# Variants of a minibinder against a CBS domain-containing protein

The target was a CBS domain-containing protein from Nitrospirota.

Target sequence: MRQTEFFLKACDPKTLTVGQLMQDAVARCSSRTDASTIAHMMTHRNFGSLPVVEEDGTLVGIVTEYDLLQAMLDGRDLRKVTAAEIMSAHPVTVTEDQTLHQVADLFQDRYLTRVPVVRNNKLVGILARRDLLYGYMKASQYWS

Starting binder sequence: SLGIIDNPPEIEATRRRLTRVARLAIMRLHAPQRAFGGEDERRKERAFQESWAEAVWLYAVLMDQ

All structures and effects on binding described here were inferred by computation, and none was observed in an experiment.

1. The starting binder served as the first template, and mutating F to S at its position 36 was predicted to weaken binding greatly. F36 lay in a loop and only grazed the target's L133, yet with a small polar serine there, the binder could not be placed reliably on the target. So light a contact did not explain so large an effect.

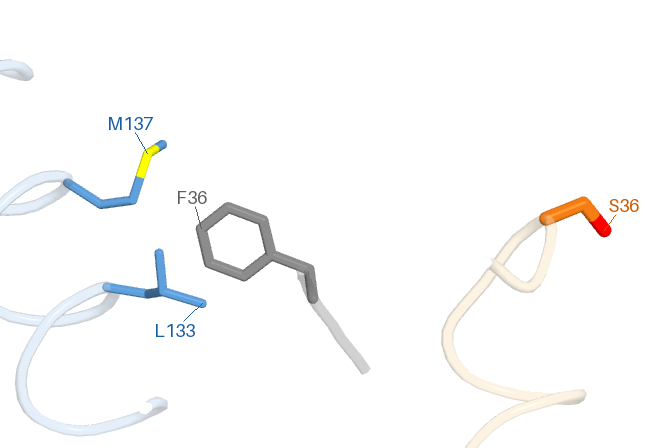
F to S at binder position 36, overlaid on the template's pose near target L133 and M137, with the old side chain gray, the new one orange and target residues blue. The close-ups each come from a single predicted structure, whose polar contacts are dashed; a bond that most other predictions lack is treated as absent in the text.

2. Two mutations, R to K at position 23 and Y to F at position 59, were strongly disfavored by the calculation. In the template, R23 on helix 1 rested against target L73. Y59 on helix 2 lay against target M72 and L78 and hydrogen-bonded to the backbone of target R76 and L78. The variant had no dependable binding geometry. Phenylalanine lacks the hydroxyl needed for those bonds, a plausible cause, although the lysine may have contributed.

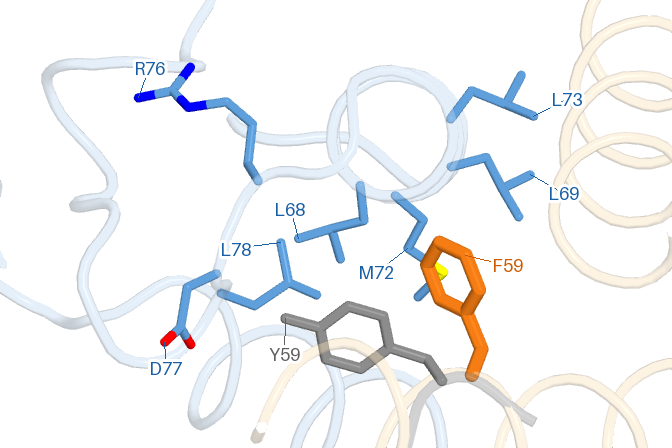
Y to F at binder position 59, overlaid on the template's pose beside target M72, R76 and L78.

3. A variant with A to S at position 25, L to V at position 29, A to G at position 35 and V to L at position 56 was much less likely to bind, by the model. On helix 1, A25 had touched target L69 and L29 had touched target Y66. The binder's A35, in the loop, had no stable partner, and its V56 just reached target T43 and M72. No trustworthy complex emerged. Adding polarity at 25 and shortening 29 may have spoiled hydrophobic packing, but the four effects could not be separated.

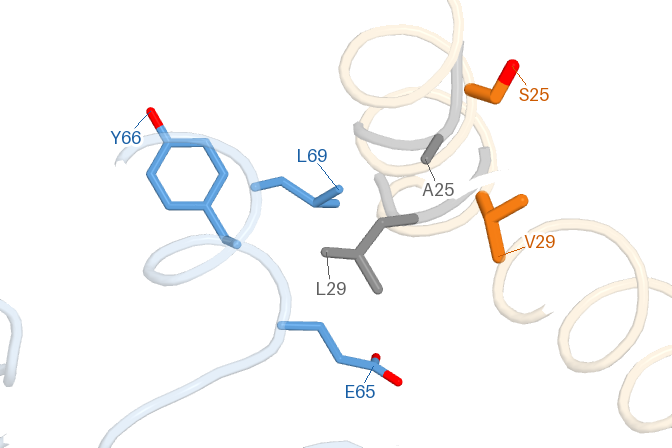
L to V at binder position 29 and A to S at position 25, overlaid on the template's pose near target E65, Y66 and L69.

4. Combining A to G at position 31, Q to I at position 33, A to G at position 35 and Q to N at position 49 was predicted to be very harmful. The original contacts were marginal: A31 with target Y111, Q33 with target Y111 and R129, and Q49 with target N46 and E65. They did little to explain why the variant's placement became uncertain. The flexible glycines might have loosened the end of helix 1 and the following loop.

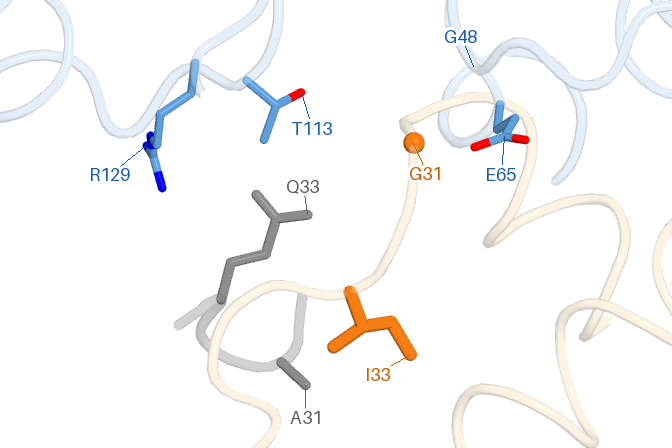
Q to I at binder position 33 and A to G at position 31, overlaid on the template's pose near target E65, T113 and R129.

5. Mutating L to I at position 29 and Y to H at position 59 was predicted to strengthen binding. I29 kept the contact with target Y66 and also reached target E65. H59 stayed against target M72 and L78 and held the hydrogen bond to the backbone of R76, though not that of L78. Elsewhere, binder W52 gained contact with target A39, and binder M63 formed a backbone hydrogen bond with target R79. Like tyrosine, histidine offers a ring that can donate a hydrogen bond, which may explain why it was accommodated. Neither mutation could be credited alone, and both entered the new template.

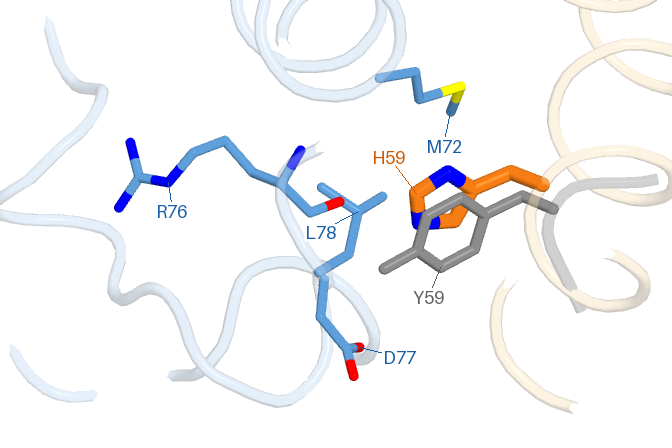
Y to H at binder position 59, with target M72, R76, D77 and L78.

6. The pair A to I at position 25 and I to L at position 26 made binding far less likely, by the model. Both original residues, neighbors on helix 1, had met target L69, and I26 had also met target Y66. The variant found no convincing position on the target. Since both replacements were hydrophobic, the likelier problem was shape, through extra bulk at 25, altered branching at 26, or both.

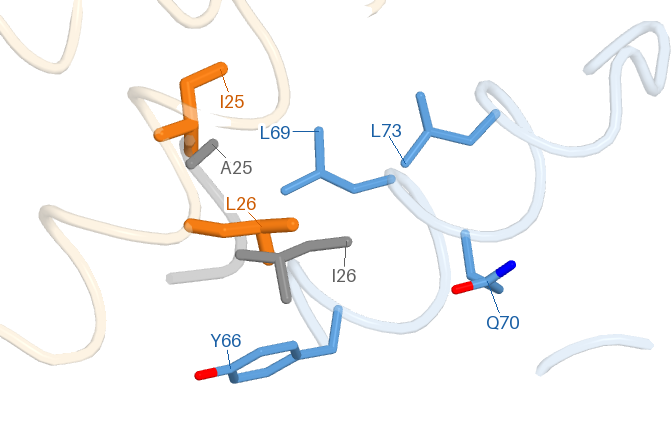
I to L at binder position 26 and A to I at position 25, with target Y66, L69, Q70 and L73.

7. Introducing A to M at position 55 and D to M at position 64 was heavily disfavored by the calculation. On helix 2, A55 had brushed target L69 and M72, while D64 had lightly touched target R79. The modelled complex became unreliable. A long methionine may have crowded the space around 55, and the other mutation removed a negative charge near an arginine.

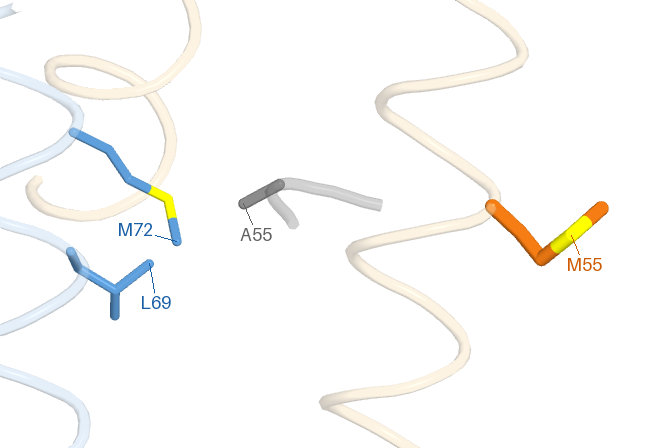
A to M at binder position 55, overlaid on the template's pose near target L69 and M72.

8. The single mutation H to V at position 59 was predicted to weaken binding severely. Histidine had combined contact with target M72 and L78 with a hydrogen bond to the backbone of target R76, whereas valine left the binder without a well-defined placement. Valine is short, and its side chain cannot form hydrogen bonds. Together with variants 2 and 5, this suggested that the site needed a ring bearing a donor.

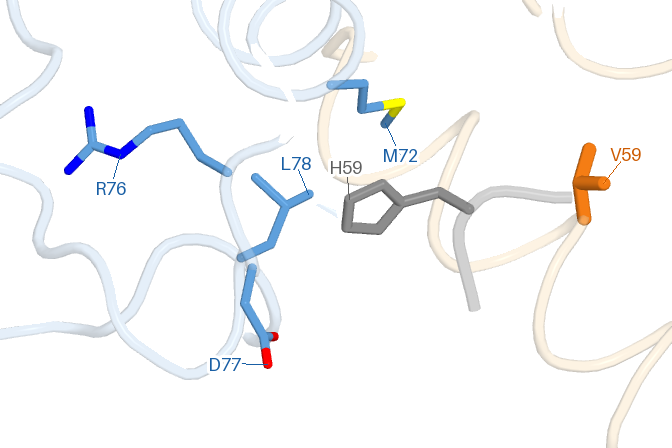
H to V at binder position 59, overlaid on the template's pose beside target M72, R76, D77 and L78.

9. With W to N at position 52 alone, the design was much less likely to bind, by the model. From helix 2, W52 had spread across target A39, M42, E65, L68 and L69 and hydrogen-bonded to target T43. No credible arrangement was found with asparagine. A small polar amide probably could not cover this largely hydrophobic patch, which pointed to position 52 as an anchor.

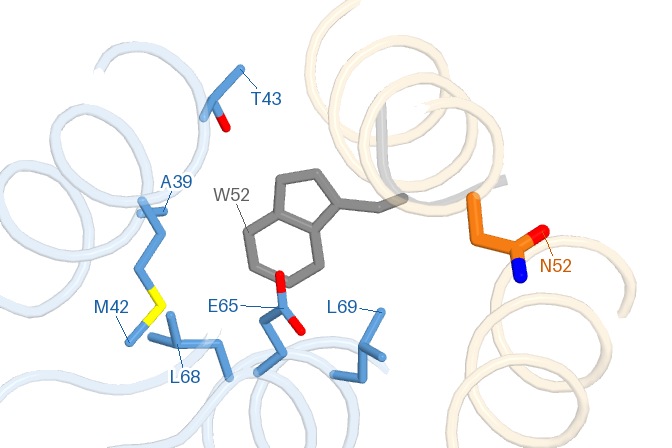
W to N at binder position 52, overlaid on the template's pose among target A39, M42, T43, E65, L68 and L69.

10. Changing P to Y at position 32 was favored by the calculation. The proline, near the end of helix 1, had made no lasting contact. Tyrosine settled against target T113 and made a backbone hydrogen bond with target R129. That arginine also gained a backbone hydrogen bond with binder Q33 and a salt bridge with binder E41. Binder R34 now met target Y111, while binder H30 lost its contact with target Y66. Because proline restricts the backbone, its removal may have mattered alongside the added ring. This variant became the template.

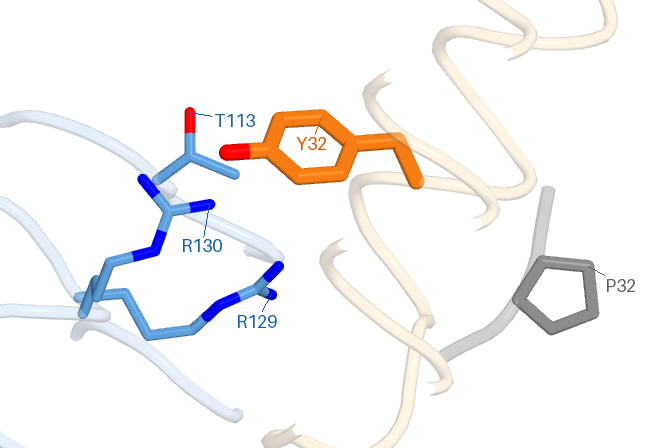
P to Y at binder position 32, with the previous binder overlaid on the new pose near target T113, R129 and R130.

11. Together, R to L at position 34 and D to N at position 64 were predicted to be highly harmful. L34 still touched target Y111, as the arginine had. In the current template D64 formed a salt bridge with target R79, which became a hydrogen bond with neutral N64. Losing the charge pair may have been costly, as may replacing arginine beside an aromatic ring, but these modest contact changes did not fully account for the outcome.

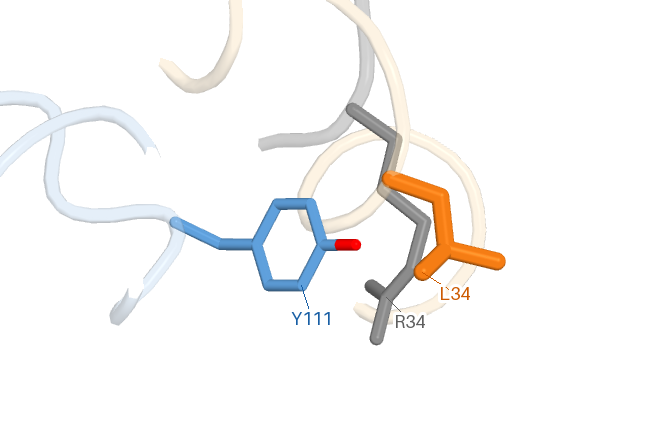
R to L at binder position 34, with target Y111.

12. The next variant carried I to F at position 26, I to A at position 29, G to L at position 37 and F to H at position 48, and the calculation strongly disfavored it. The two isoleucines had together covered target E65, Y66 and L69. Binder F48 had leaned on target E65, and G37 in the binder's loop had no regular partner. The variant could not be positioned with confidence. Enlarging one isoleucine and trimming the other plausibly disrupted the fit of helix 1, though no mutation was isolated.

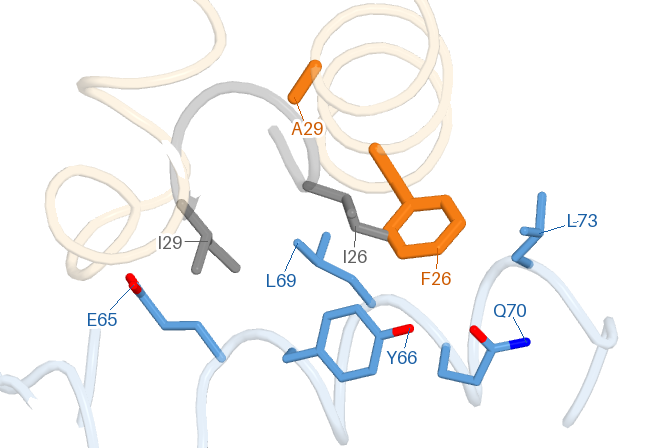
I to F at binder position 26 and I to A at position 29, with target E65, Y66, L69, Q70 and L73.

13. Mutating Y to H at position 32, W to N at position 52, A to W at position 55 and M to N at position 63 was predicted to weaken binding sharply. In the template, Y32 had engaged target T113 and R129, A55 had skimmed target L69 and M72, and M63 had met target D77 and R79. The variant's binding geometry was unresolved. Asparagine at 52 had been very damaging by itself in variant 9, so little could be inferred about the other three mutations.

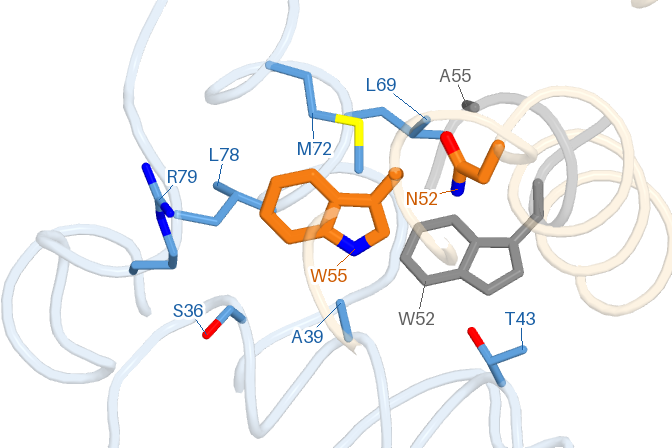
W to N at binder position 52 and A to W at position 55, overlaid on the template's pose near target A39, T43, L69 and M72.

14. A variant combining D to L at position 6, F to L at position 48, W to F at position 52 and H to Y at position 59 was more likely to bind, by the model. Position 6, in a loop, made no consistent contact before or after, and L48 preserved the contact with target E65. F52 lay against target M42, T43, E65, L68 and L69, giving up tryptophan's hydrogen bond and its contact with target A39. Binder V56 now reached target A39 and T43, and Y59 regained the hydrogen bond to the backbone of target L78. Meanwhile, binder M63 lost its contact with target D77 and its hydrogen bond with target R79, and binder D64 lost its salt bridge. The gain could not be assigned to one mutation, but aromatic bulk at 52 appeared more important than hydrogen bonding. All four mutations passed into the template.

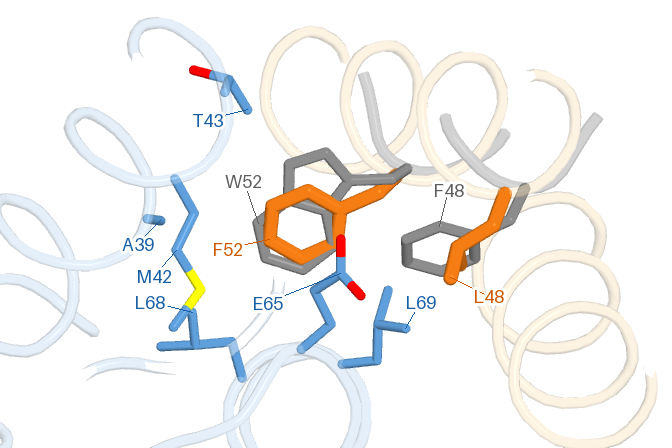
W to F at binder position 52 and F to L at position 48, with target A39, M42, T43, E65, L68 and L69.

15. The mutations I to T at position 26 and A to S at position 55 were predicted to be very harmful. I26 had nestled against target Y66 and L69, with A55 at the fringe of target L69 and M72. The model gave no reliable complex for the variant. Each mutation brought a hydroxyl toward a mostly nonpolar surface, where shedding water without gaining a hydrogen bond is costly, so either could have been responsible.

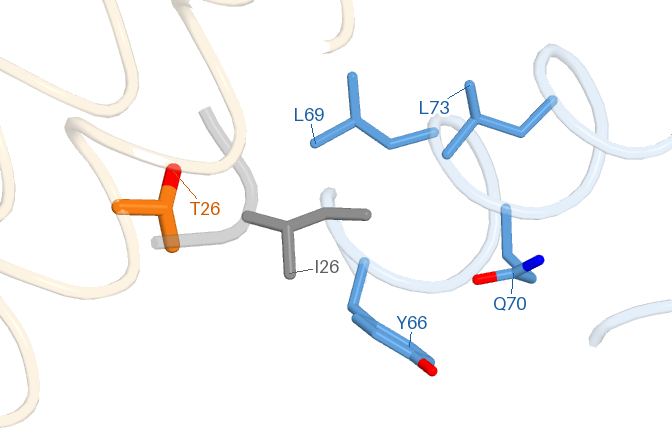
I to T at binder position 26, overlaid on the template's pose near target Y66, L69, Q70 and L73.

16. With Q to Y at position 33, L to K at position 48, A to F at position 55 and M to Y at position 63, binding was far less likely, by the model. Q33 had made a backbone hydrogen bond with target R129, L48 had touched target E65, and M63 had lain along target R79. The variant's placement was too uncertain to show whether lysine could pair with the target's glutamate. Crowding of target L69 and M72 by the large ring at 55 was one possible cause among several.

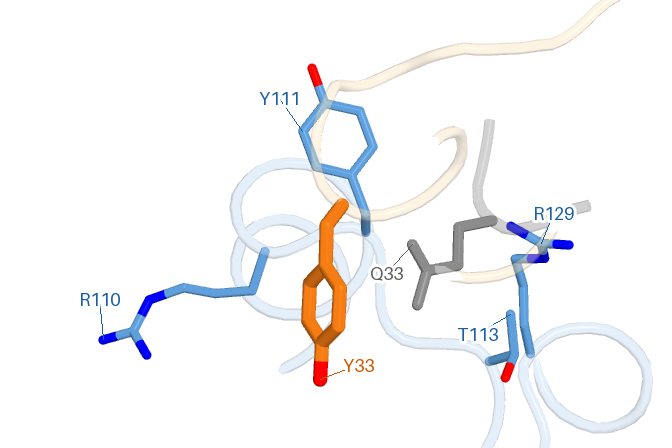
Q to Y at binder position 33, overlaid on the template's pose near target R110, Y111, T113 and R129.

17. Changing L to Y at position 48 and V to F at position 56 was predicted to be harmless, leaving binding about the same. Y48 kept the contact with target E65 and added a hydrogen bond to it. F56 retained valine's contacts with target A39, T43 and M72 and extended to target H40 and L78, while binder F52 gained target A39. The additional contacts brought no clear advantage, for reasons they did not reveal, and the template was kept.

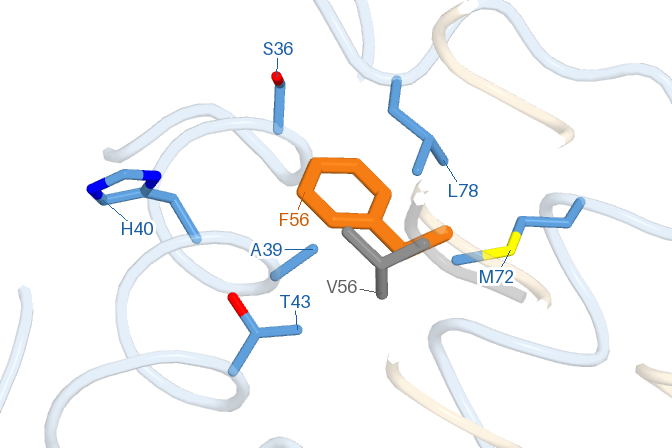
V to F at binder position 56, with target S36, A39, H40, T43, M72 and L78.

The best design overall was variant 14, which had a confidently modelled interface and was predicted to be far more likely to bind than the start. It carried D to L at position 6, L to I at position 29, P to Y at position 32, F to L at position 48 and W to F at position 52. Position 59 had returned to its original tyrosine.

Final binder sequence: SLGIILNPPEIEATRRRLTRVARLAIMRIHAYQRAFGGEDERRKERALQESFAEAVWLYAVLMDQ

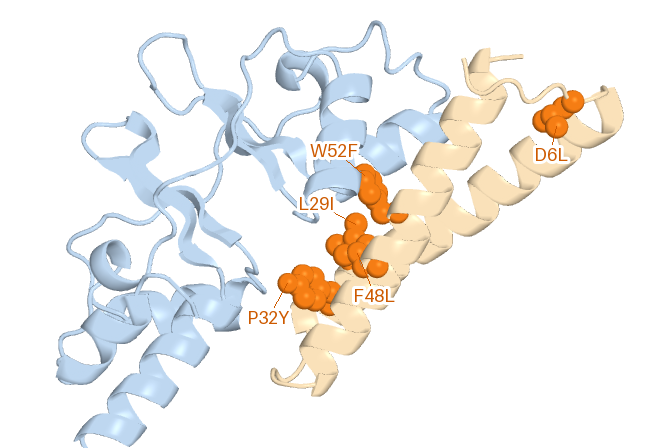
The whole final complex, with the target pale blue, the binder pale orange and the side chains that differ from the start shown as orange spheres.

The predictions favored a binder whose two helices covered the target's hydrophobic surface around Y66, L69, M72 and L73. On helix 2, they favored an aromatic anchor at 52, either F or W, and a hydrogen-bonding ring at 59, either Y or H, to reach the backbone of target R76. Binder positions 48 and 56 were more accommodating, with F, L or Y at 48 and V or F at 56 appearing in well-ranked designs.

On helix 1, the preferred designs kept a small A25 and aliphatic I26 and I29 against the target's Y66 and L69 patch, while binder T19, A22 and R23 met target L73. Tyrosine was favored over proline at 32, where the end of the helix engaged target Y111, T113 and R129. In the final model, the binder's acidic E41 paired with target R129 and R130, and its E45 with target R130.

The predictions argued most directly against asparagine at binder position 52, valine at 59 and serine in place of the loop's F36. More tentatively, since those mutations came in groups, they argued against replacing A25, I26 or A55, removing the hydroxyl of Y59, or neutralizing R34 and D64 together.